# Minibinder design review: CENP-V/GFA domain-containing protein

The target is a CENP-V/GFA domain-containing protein from Aspergillus.

Target sequence: MPYIGQCNCASVRISLPQPPANSVICHCTNCKKAGGGLFSVNYLVDENDMTVEDPNEVKKVYQDPNTRSGNKISRHFCSSCGSPLYTLTPGRPGKAFLKAPLFESIAPPSMAVFEEKQEAWAKVHL

Starting binder: VSEFSFTPRELLEDSEPLDEEEFAMLLAEFGGDRSYDELFDADGRLSAKDMKRFEKLYRRFAQ

Predicted complex (target, then binder):
């Protein structure tokens, strides 16, 4: 069954052929800033499996040069509502880090990284 | 000697070519369908075999 998510204003829809088995949590600072939350929840997907519908052309890209690798990470977001959508890196062509909160049913995380950056007043059950 | 010799984070700290989010992508690809507890011991270490596999994947990202 297709797995369908959308940004907050529903202008951008993103579909996968089926729901991923698990997600990954990242507690890094850039993830907190990009999403406005305490961590990001992500699916690693093949770009070719991801169908992006943006009929009003409101999806935009921020090319983020502030990276340890020197790669410019492409942060795709909805310019109408601000929802982060997915990131790409030249370091891993063909894969996208898709933001799980775009979907109503979110697969549980199998892993979390940079947990030392987790706020002491919040706890995530894995 | 333990089969779990060091952590993926130790590799990231000794090599600087990956951003934190790129490292999260790498770990997601490495783990596939397996959970943290299926791969890592209590100290965050992989088996020697799994660490060799992780290092090969890391080098591809870091090029």
């Amino acid at each position: 069954m297709p797995y369908i998510g959308q940004c907050n204003c529903a202008s951008v829809r993103i579909s996968l052929p089926q729901p991923p088995a698990n997600s990954v949590i990242c507690h890094c600072t850039n993830c907190k800033k990009a999403g406005g939350g305490l961590f990001s929840v992500n699916y690693l997907v093949d770009e070719n499996d991801m169908t992006v519908e943006d009929p009003n052309e409101v999806k935009k890209v921020y090319q983020d040069p502030n990276t340890r690798s020197g790669n410019k990470i492409s942060r795709h977001f909805c310019s109408s509502c601000g929802s982060p959508l997915y990131t790409l890196t030249p370091g891993r062509p063909g894969k996208a880090f898709l933001k799980a909160p775009l979907f109503e049913s979110i697969a549980p995380p199998s892993m979390a990284v940079f947990e030392e950056k987790q706020e002491a007043w919040a706890k995530v059950h894995l | 000697v333990s089969e779990f010799s060091f952590t993926p984070r130790e590799l990231l700290e000794d090599s600087e070519p990956l951003d934190e989010e790129e490292f999260a992508m790498l770990l997601a690809e490495f783990g596939g369908d397996r959970s943290y507890d299926e791969l890592f011991d209590a100290d965050g270490r992989l088996s020697a075999k799994d660490m060799k596999r992780f290092e090969k994947l890391y080098r591809r990202f870091a090029q």

All structures and binding outcomes here come from a model, and none has been measured.

## L12Y/E20M/E21T/A24V

The mutant L12Y/E20M/E21T/A24V underperforms the starting design in silico. In the binder's second helix, Glu21 forms salt bridges with target Arg75 and Lys99 and a hydrogen bond to Thr87. The shorter, neutral threonine only rests against target Ile73. Binder Met20 also gives up a salt bridge to target Lys117. Lost charge pairing may outweigh the new contacts made by binder Tyr12 and Val24.

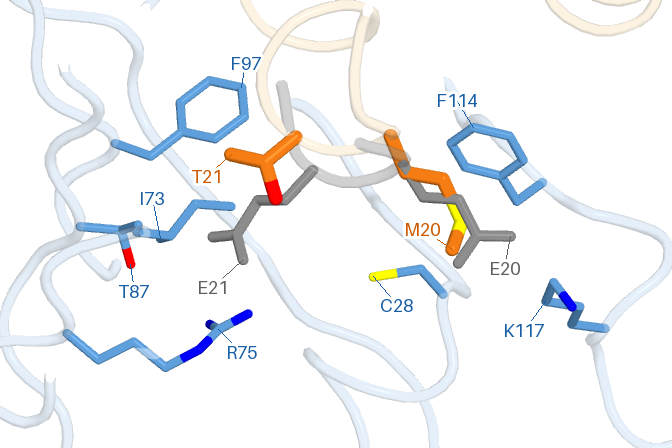
E21T and E20M near target Cys28, Ile73, Arg75, Thr87 and Lys117, with old side chains gray, new ones orange and target residues blue. In every panel, a dashed line is a polar contact in that particular model; a bond that most other predictions lack is treated as absent in the text.

## R9M/L12M/E21Y/E29W

R9M/L12M/E21Y/E29W is far inferior to the start by the score, and the model cannot place it reliably. Binder Arg9, Glu21 and Glu29 originally pair with target Glu116, Arg75/Lys99 and Arg92, respectively. The swaps remove those binder charges and put bulky rings in place of the glutamates, so both charge and fit could suffer.

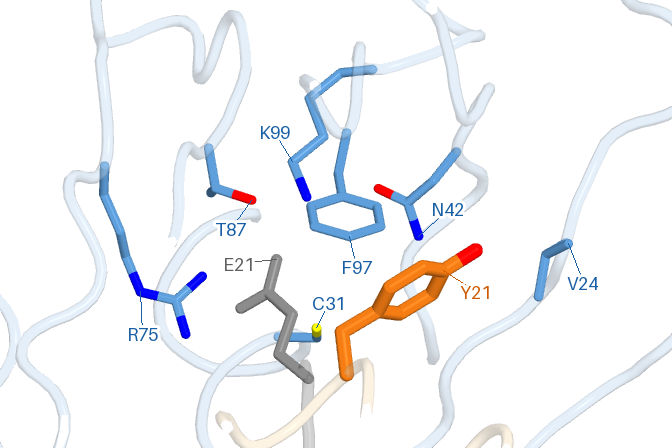
E21Y with target Arg75, Thr87, Phe97 and Lys99.

## A24K/M25L/F61Y

A24K/M25L/F61Y is predicted to diminish binding relative to the start. Binder Ala24 fits against target Cys26 and Phe97, whereas lysine brings a positive charge close to target Arg75 and Lys99, probably an unfavorable arrangement. The binder adopts a different pose. Its Leu25 meets target Gly91 and Arg92, away from methionine's site among Leu44, Thr89, Lys95 and Phe97, and binder Tyr61 finds no lasting contact.

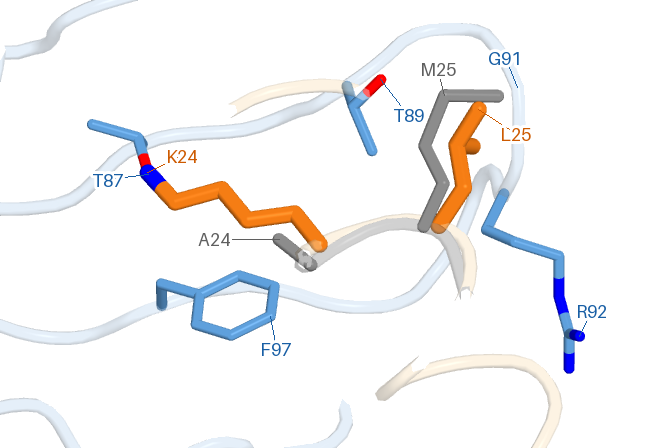
M25L and A24K near target Thr87, Gly91, Arg92 and Phe97, with the old binder laid onto the new pose.

## L12E/P17A/L27M/R60E

L12E/P17A/L27M/R60E outperforms the start in silico and becomes the best design so far. In the binder's third helix, R60E turns a like-charge encounter with target Arg92 into a salt bridge. In its first helix, Glu12 gains a hydrogen bond to the backbone of target Phe114, despite lying near the acidic Glu116. Binder Met27 keeps leucine's contact with target Val113 and also reaches Met111. Any of these could contribute, and the gain comes even though binder Arg9 loses its salt bridge to target Glu116.

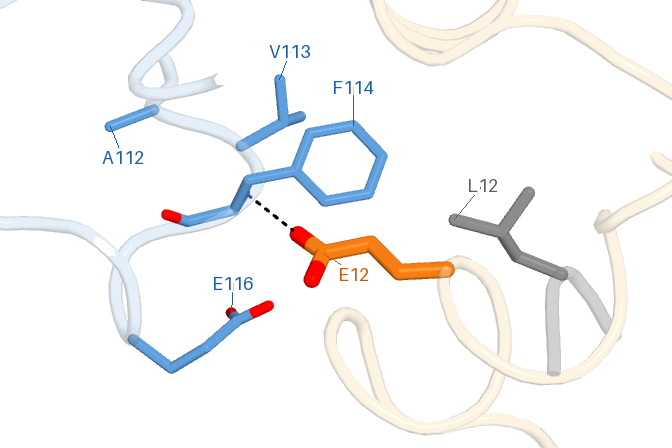
L12E beside target Val113, Phe114 and Glu116, with the old binder laid onto the new pose.

## E16R/F23Q/D33Q

Adding E16R/F23Q/D33Q is predicted to diminish binding sharply, and no dependable complex emerges. Binder Glu16 and Asp33 are loop residues that only graze the target, while Phe23 lies against target Val113 and Phe114. Putting polar glutamine on that hydrophobic patch is the likeliest cause, though the swap is not tested alone.

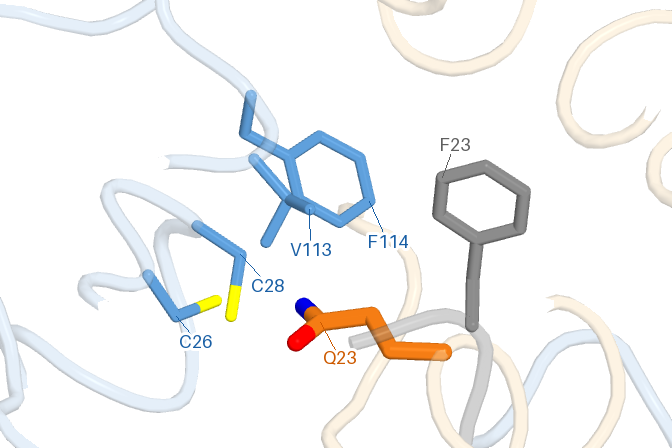
F23Q with target Cys26, Cys28, Val113 and Phe114.

## M27Y/A28K

By the score, M27Y/A28K is far inferior to the best design so far, and its placement is uncertain. Binder Ala28 sits against target Val24 and Leu44, a nonpolar spot that seems ill suited to a long, charged lysine. Tyrosine at binder position 27 may also follow target Met111 and Val113 less easily than flexible methionine.

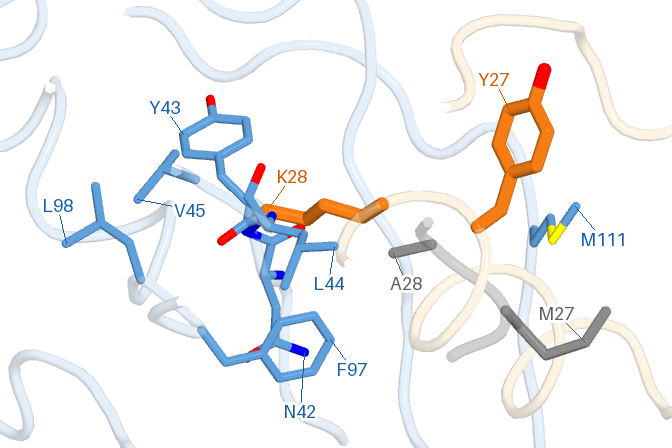
A28K and M27Y near target Leu44, Phe97 and Met111, with the mutant laid onto the earlier design's pose.

## E21I/E22S/M27I/E29K

E21I/E22S/M27I/E29K underperforms heavily in silico, with no trustworthy pose. Isoleucine cannot replace the salt bridges of binder Glu21, and serine may be too short to reproduce binder Glu22's hydrogen bonds to target Ser69, Asn71 and Thr89. E29K reverses the charge facing target Arg92. Together, the swaps probably spoil the match between an acidic helix and a basic surface.

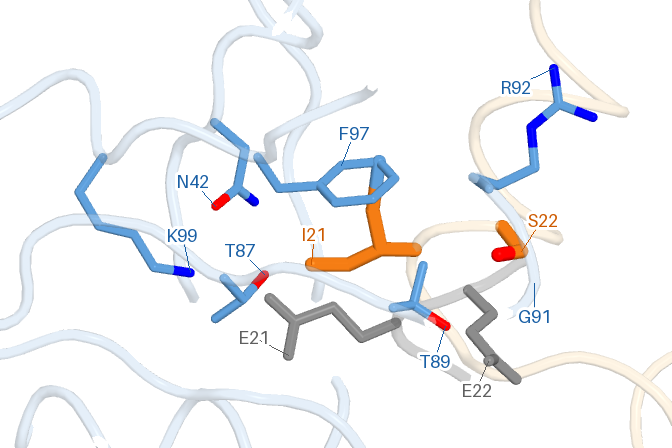
E21I and E22S with target Thr87, Thr89, Phe97 and Lys99.

## E16D/E60T

E16D/E60T is about level with the best design so far by the score and is not carried forward. Either acid at binder position 16 just brushes target Arg68. Binder Thr60 loses the salt bridge to target Arg92 at little apparent cost. If R60E helped earlier, removing arginine's repulsion may therefore have mattered more than forming a bridge.

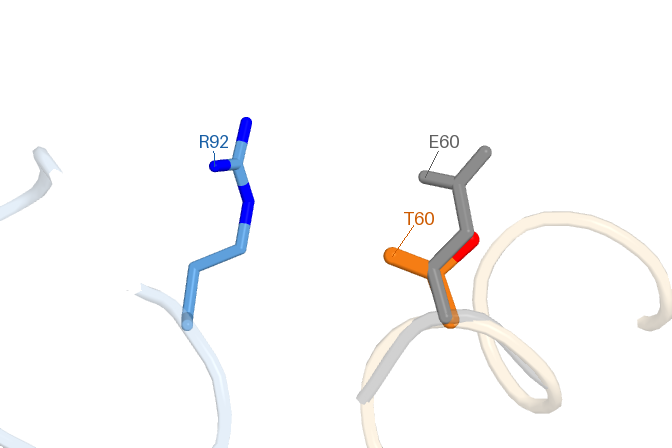
E60T beside target Arg92.

## M25E/G31I/L39T/L57F

M25E/G31I/L39T/L57F is predicted to diminish binding greatly, and the model settles on no clear arrangement. M25E puts a charge where the binder's methionine nestles against target Leu44 and Phe97, and burying a carboxylate is usually costly. L39T may also weaken a binder loop's contact with target Met111. Binder positions 31 and 57 have little contact to lose, but their swaps could affect the fold.

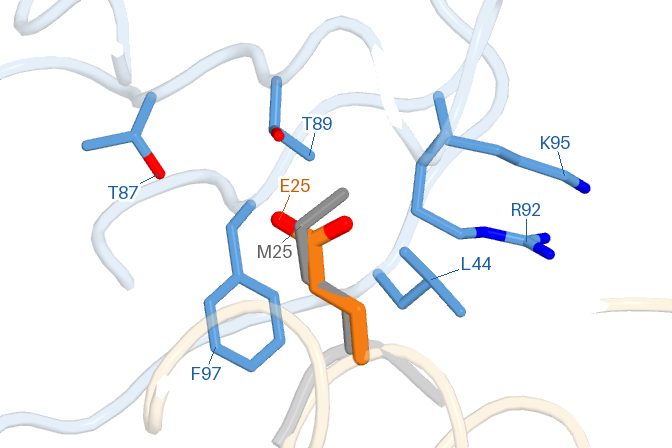
M25E among target Leu44, Thr89, Lys95 and Phe97.

## D19A/F61Y

D19A/F61Y is superior by the score, and both swaps join the best design so far. In the loop before the binder's second helix, Ala19 trades aspartate's hydrogen bond to the backbone of target Arg68 for one from its own backbone to target Ser69. The backbones of binder Glu12 and Ala17 gain bonds to target Arg68 and Asn71, respectively, while binder Glu20 loses its bridge to target Lys117. Binder Tyr61 leans on target Arg92 as phenylalanine does, so a better-seated loop is the more plausible explanation.

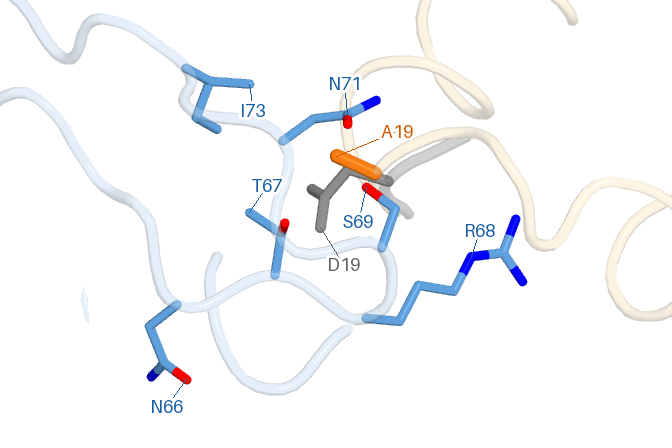
D19A alongside target Thr67, Arg68, Ser69 and Asn71.

## P8L/D33G/A62V

P8L/D33G/A62V is predicted to boost binding further, and all three swaps are kept. The contacts do not explain why. Binder Leu8 only skims target Ala112 and Val113, binder Gly33 lightly touches target Asn22 and Ser110, and binder Val62 has no steady target partner. An effect on the binder's own shape is possible.

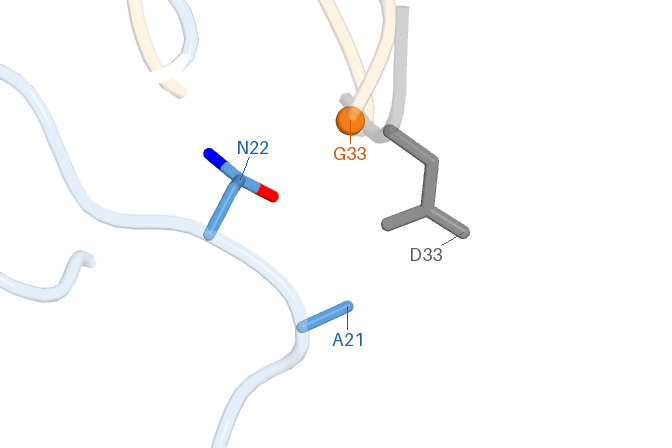
D33G near target Ala21 and Asn22.

## E12F/M25H/M27I

Against the updated best design so far, E12F/M25H/M27I underperforms by a wide margin in silico. Binder Phe12 still touches target Phe114 but loses the hydrogen bond to its backbone. Binder His25 gains a hydrogen bond to target Thr87 while letting go of Leu44 and Lys95, and binder Ile27 hardly reaches target Met111 and Val113. The new polar contact apparently cannot make up for these losses.

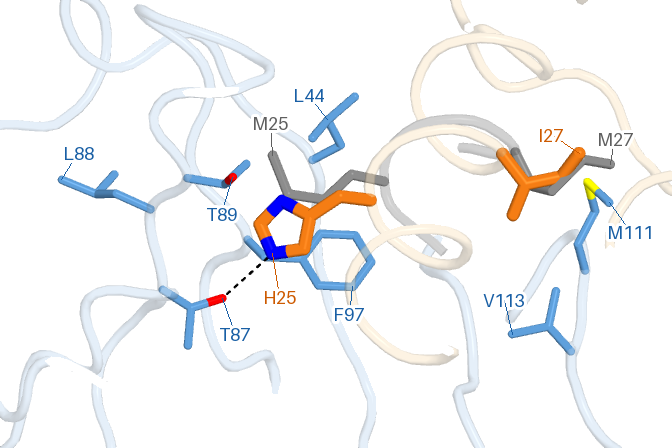
M25H and M27I with target Leu44, Thr87, Phe97, Met111 and Val113.

## E12K/L18I/E21P/G33E

The mutant E12K/L18I/E21P/G33E is far inferior by the score. Binder Pro21 loses the polar links to target Arg75, Lys99 and Thr87, lying instead against Cys28, Asn30 and Ile73. Binder residues 12, 15, 17, 18 and 19 also lose their backbone hydrogen bonds to the target loop spanning Arg68 to Asn71. Either disruption could account for the drop.

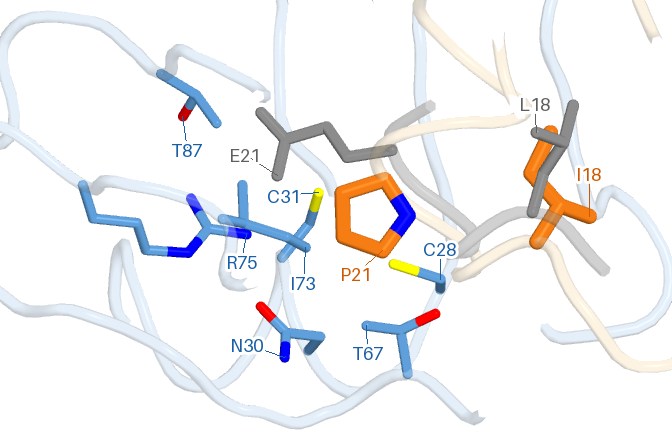
E21P and L18I with target Cys28, Asn30, Thr67, Ile73 and Arg75.

## E12P/L18Y/F23M/M25Y

E12P/L18Y/F23M/M25Y is predicted to diminish binding severely. Without a reliable pose, only the old contacts offer clues. Proline may distort the binder's first helix and cannot supply the glutamate's hydrogen bond to target Phe114. F23M takes a ring away from target Val113 and Phe114, while binder Tyr25 may be too broad for methionine's site.

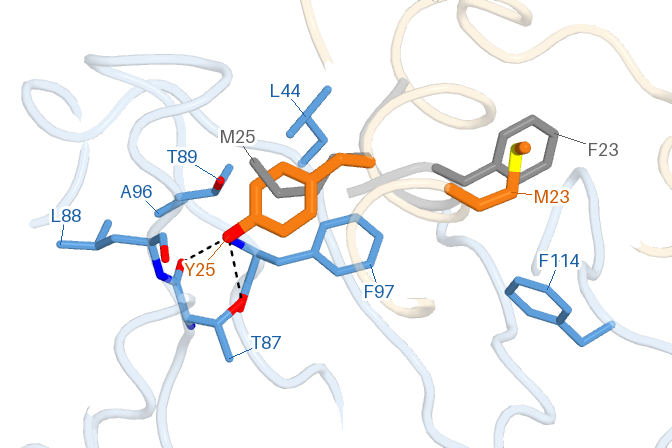
M25Y and F23M with target Leu44, Thr89, Phe97 and Phe114.

## M25N/E29K

In silico, M25N/E29K greatly underperforms the best design so far and has no well-defined binding position. Binder Met25 and Glu29 both lie against target Leu44. Short, polar asparagine probably covers that hydrophobic surface poorly, and lysine would face target Arg92 with a like charge. The two effects cannot be separated here.

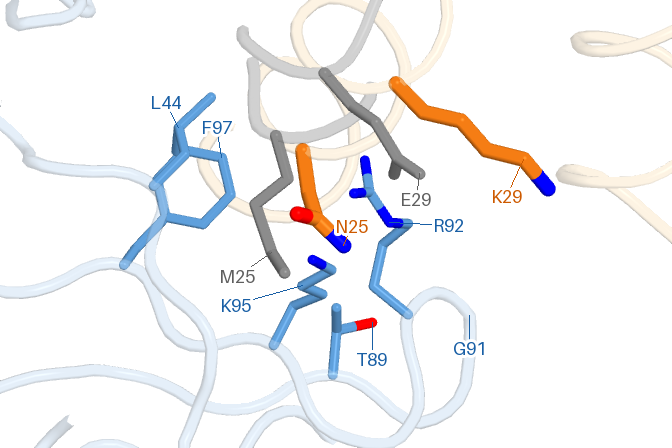
M25N and E29K near target Leu44, Arg92, Lys95 and Phe97.

## L8M/E20F/E22Y/E60Q

With L8M/E20F/E22Y/E60Q, the design is far inferior by the score, and the modelled complex is unreliable. Before the swaps, binder Glu20 hydrogen-bonds to the backbone of target Arg68, and binder Glu22 to target Asn71 and Thr89. Large rings could disrupt both sites. The other swaps seem less suspect, since binder Leu8 is peripheral and position 60 tolerates threonine in an earlier mutant.

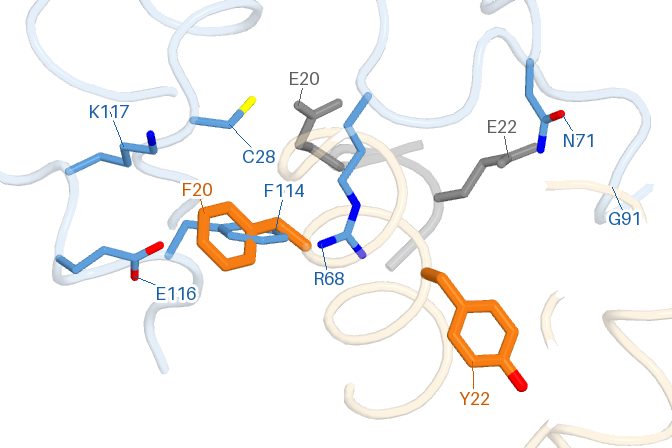
E20F and E22Y near target Cys28, Arg68, Asn71 and Phe114, with the mutant laid onto the earlier design's pose.

## E21D/F23L/M25H

E21D/F23L/M25H is predicted to diminish binding markedly. Binder Asp21 keeps the salt bridge to target Arg75 but misses Lys99 and Thr87, suggesting that length matters as well as charge. Binder Leu23 loses contact with target Val113, and binder His25 with target Lys95. The backbone hydrogen bond between binder Tyr36 and target Ser110 also disappears, so several modest losses may add up.

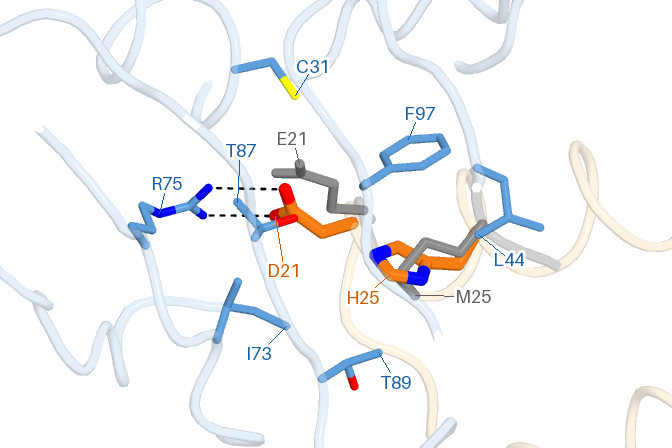
E21D and M25H with target Leu44, Ile73, Arg75, Thr87 and Phe97.

## P8L/L12E/P17A/D19A/L27M/D33G/R60E/F61Y/A62V

The best design overall combines L12E/P17A/L27M/R60E, D19A/F61Y and P8L/D33G/A62V. It is far superior to the start by the score, and its interface is predicted with confidence.

Final binder: VSEFSFTLRELEEDSEALAEEEFAMLMAEFGGGRSYDELFDADGRLSAKDMKRFEKLYREYVQ

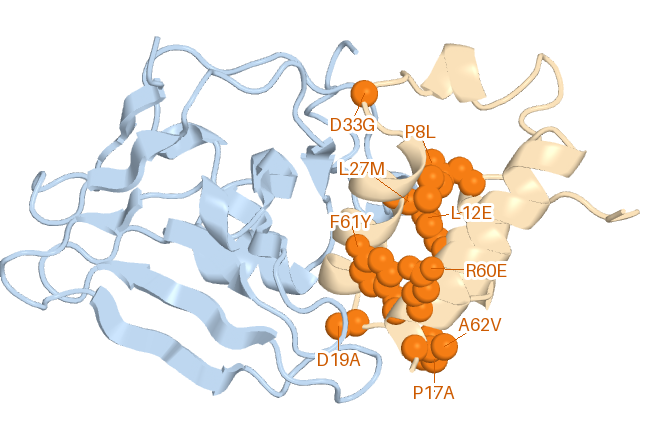
The whole final complex, with the target pale blue, the binder pale orange and side chains that differ from the start as orange spheres.

## What the predictions favor

Every mutant carries several swaps, so preferences at single positions are inferences. The binder's second helix carries the core of the interface. The predictions favor Glu21, long enough to bridge target Arg75 and Lys99, and Met25, a flexible nonpolar chain against target Leu44 and Phe97. Every mutant that replaces either one underperforms in silico.

Around that core, they favor binder Glu20 and Glu22 for hydrogen bonding, and Glu29 opposite target Arg92. Binder positions 24 and 28 suit small alanines, while Phe23 and Met27 cover the target's hydrophobic stretch of Met111, Val113 and Phe114.

Outside that helix, the favored binder has Glu12 reaching the backbone of target Phe114, and alanines at 17 and 19 in a loop whose backbone bonds to target Arg68, Ser69 and Asn71. Binder position 60 appears to accept either glutamate or threonine.

The predictions argue against positive charges facing target Arg75, Arg92 or Lys99, polar replacements at binder positions 23 and 25, larger residues at 24 and 28, and shorter or aromatic substitutes for the second helix's interface glutamates.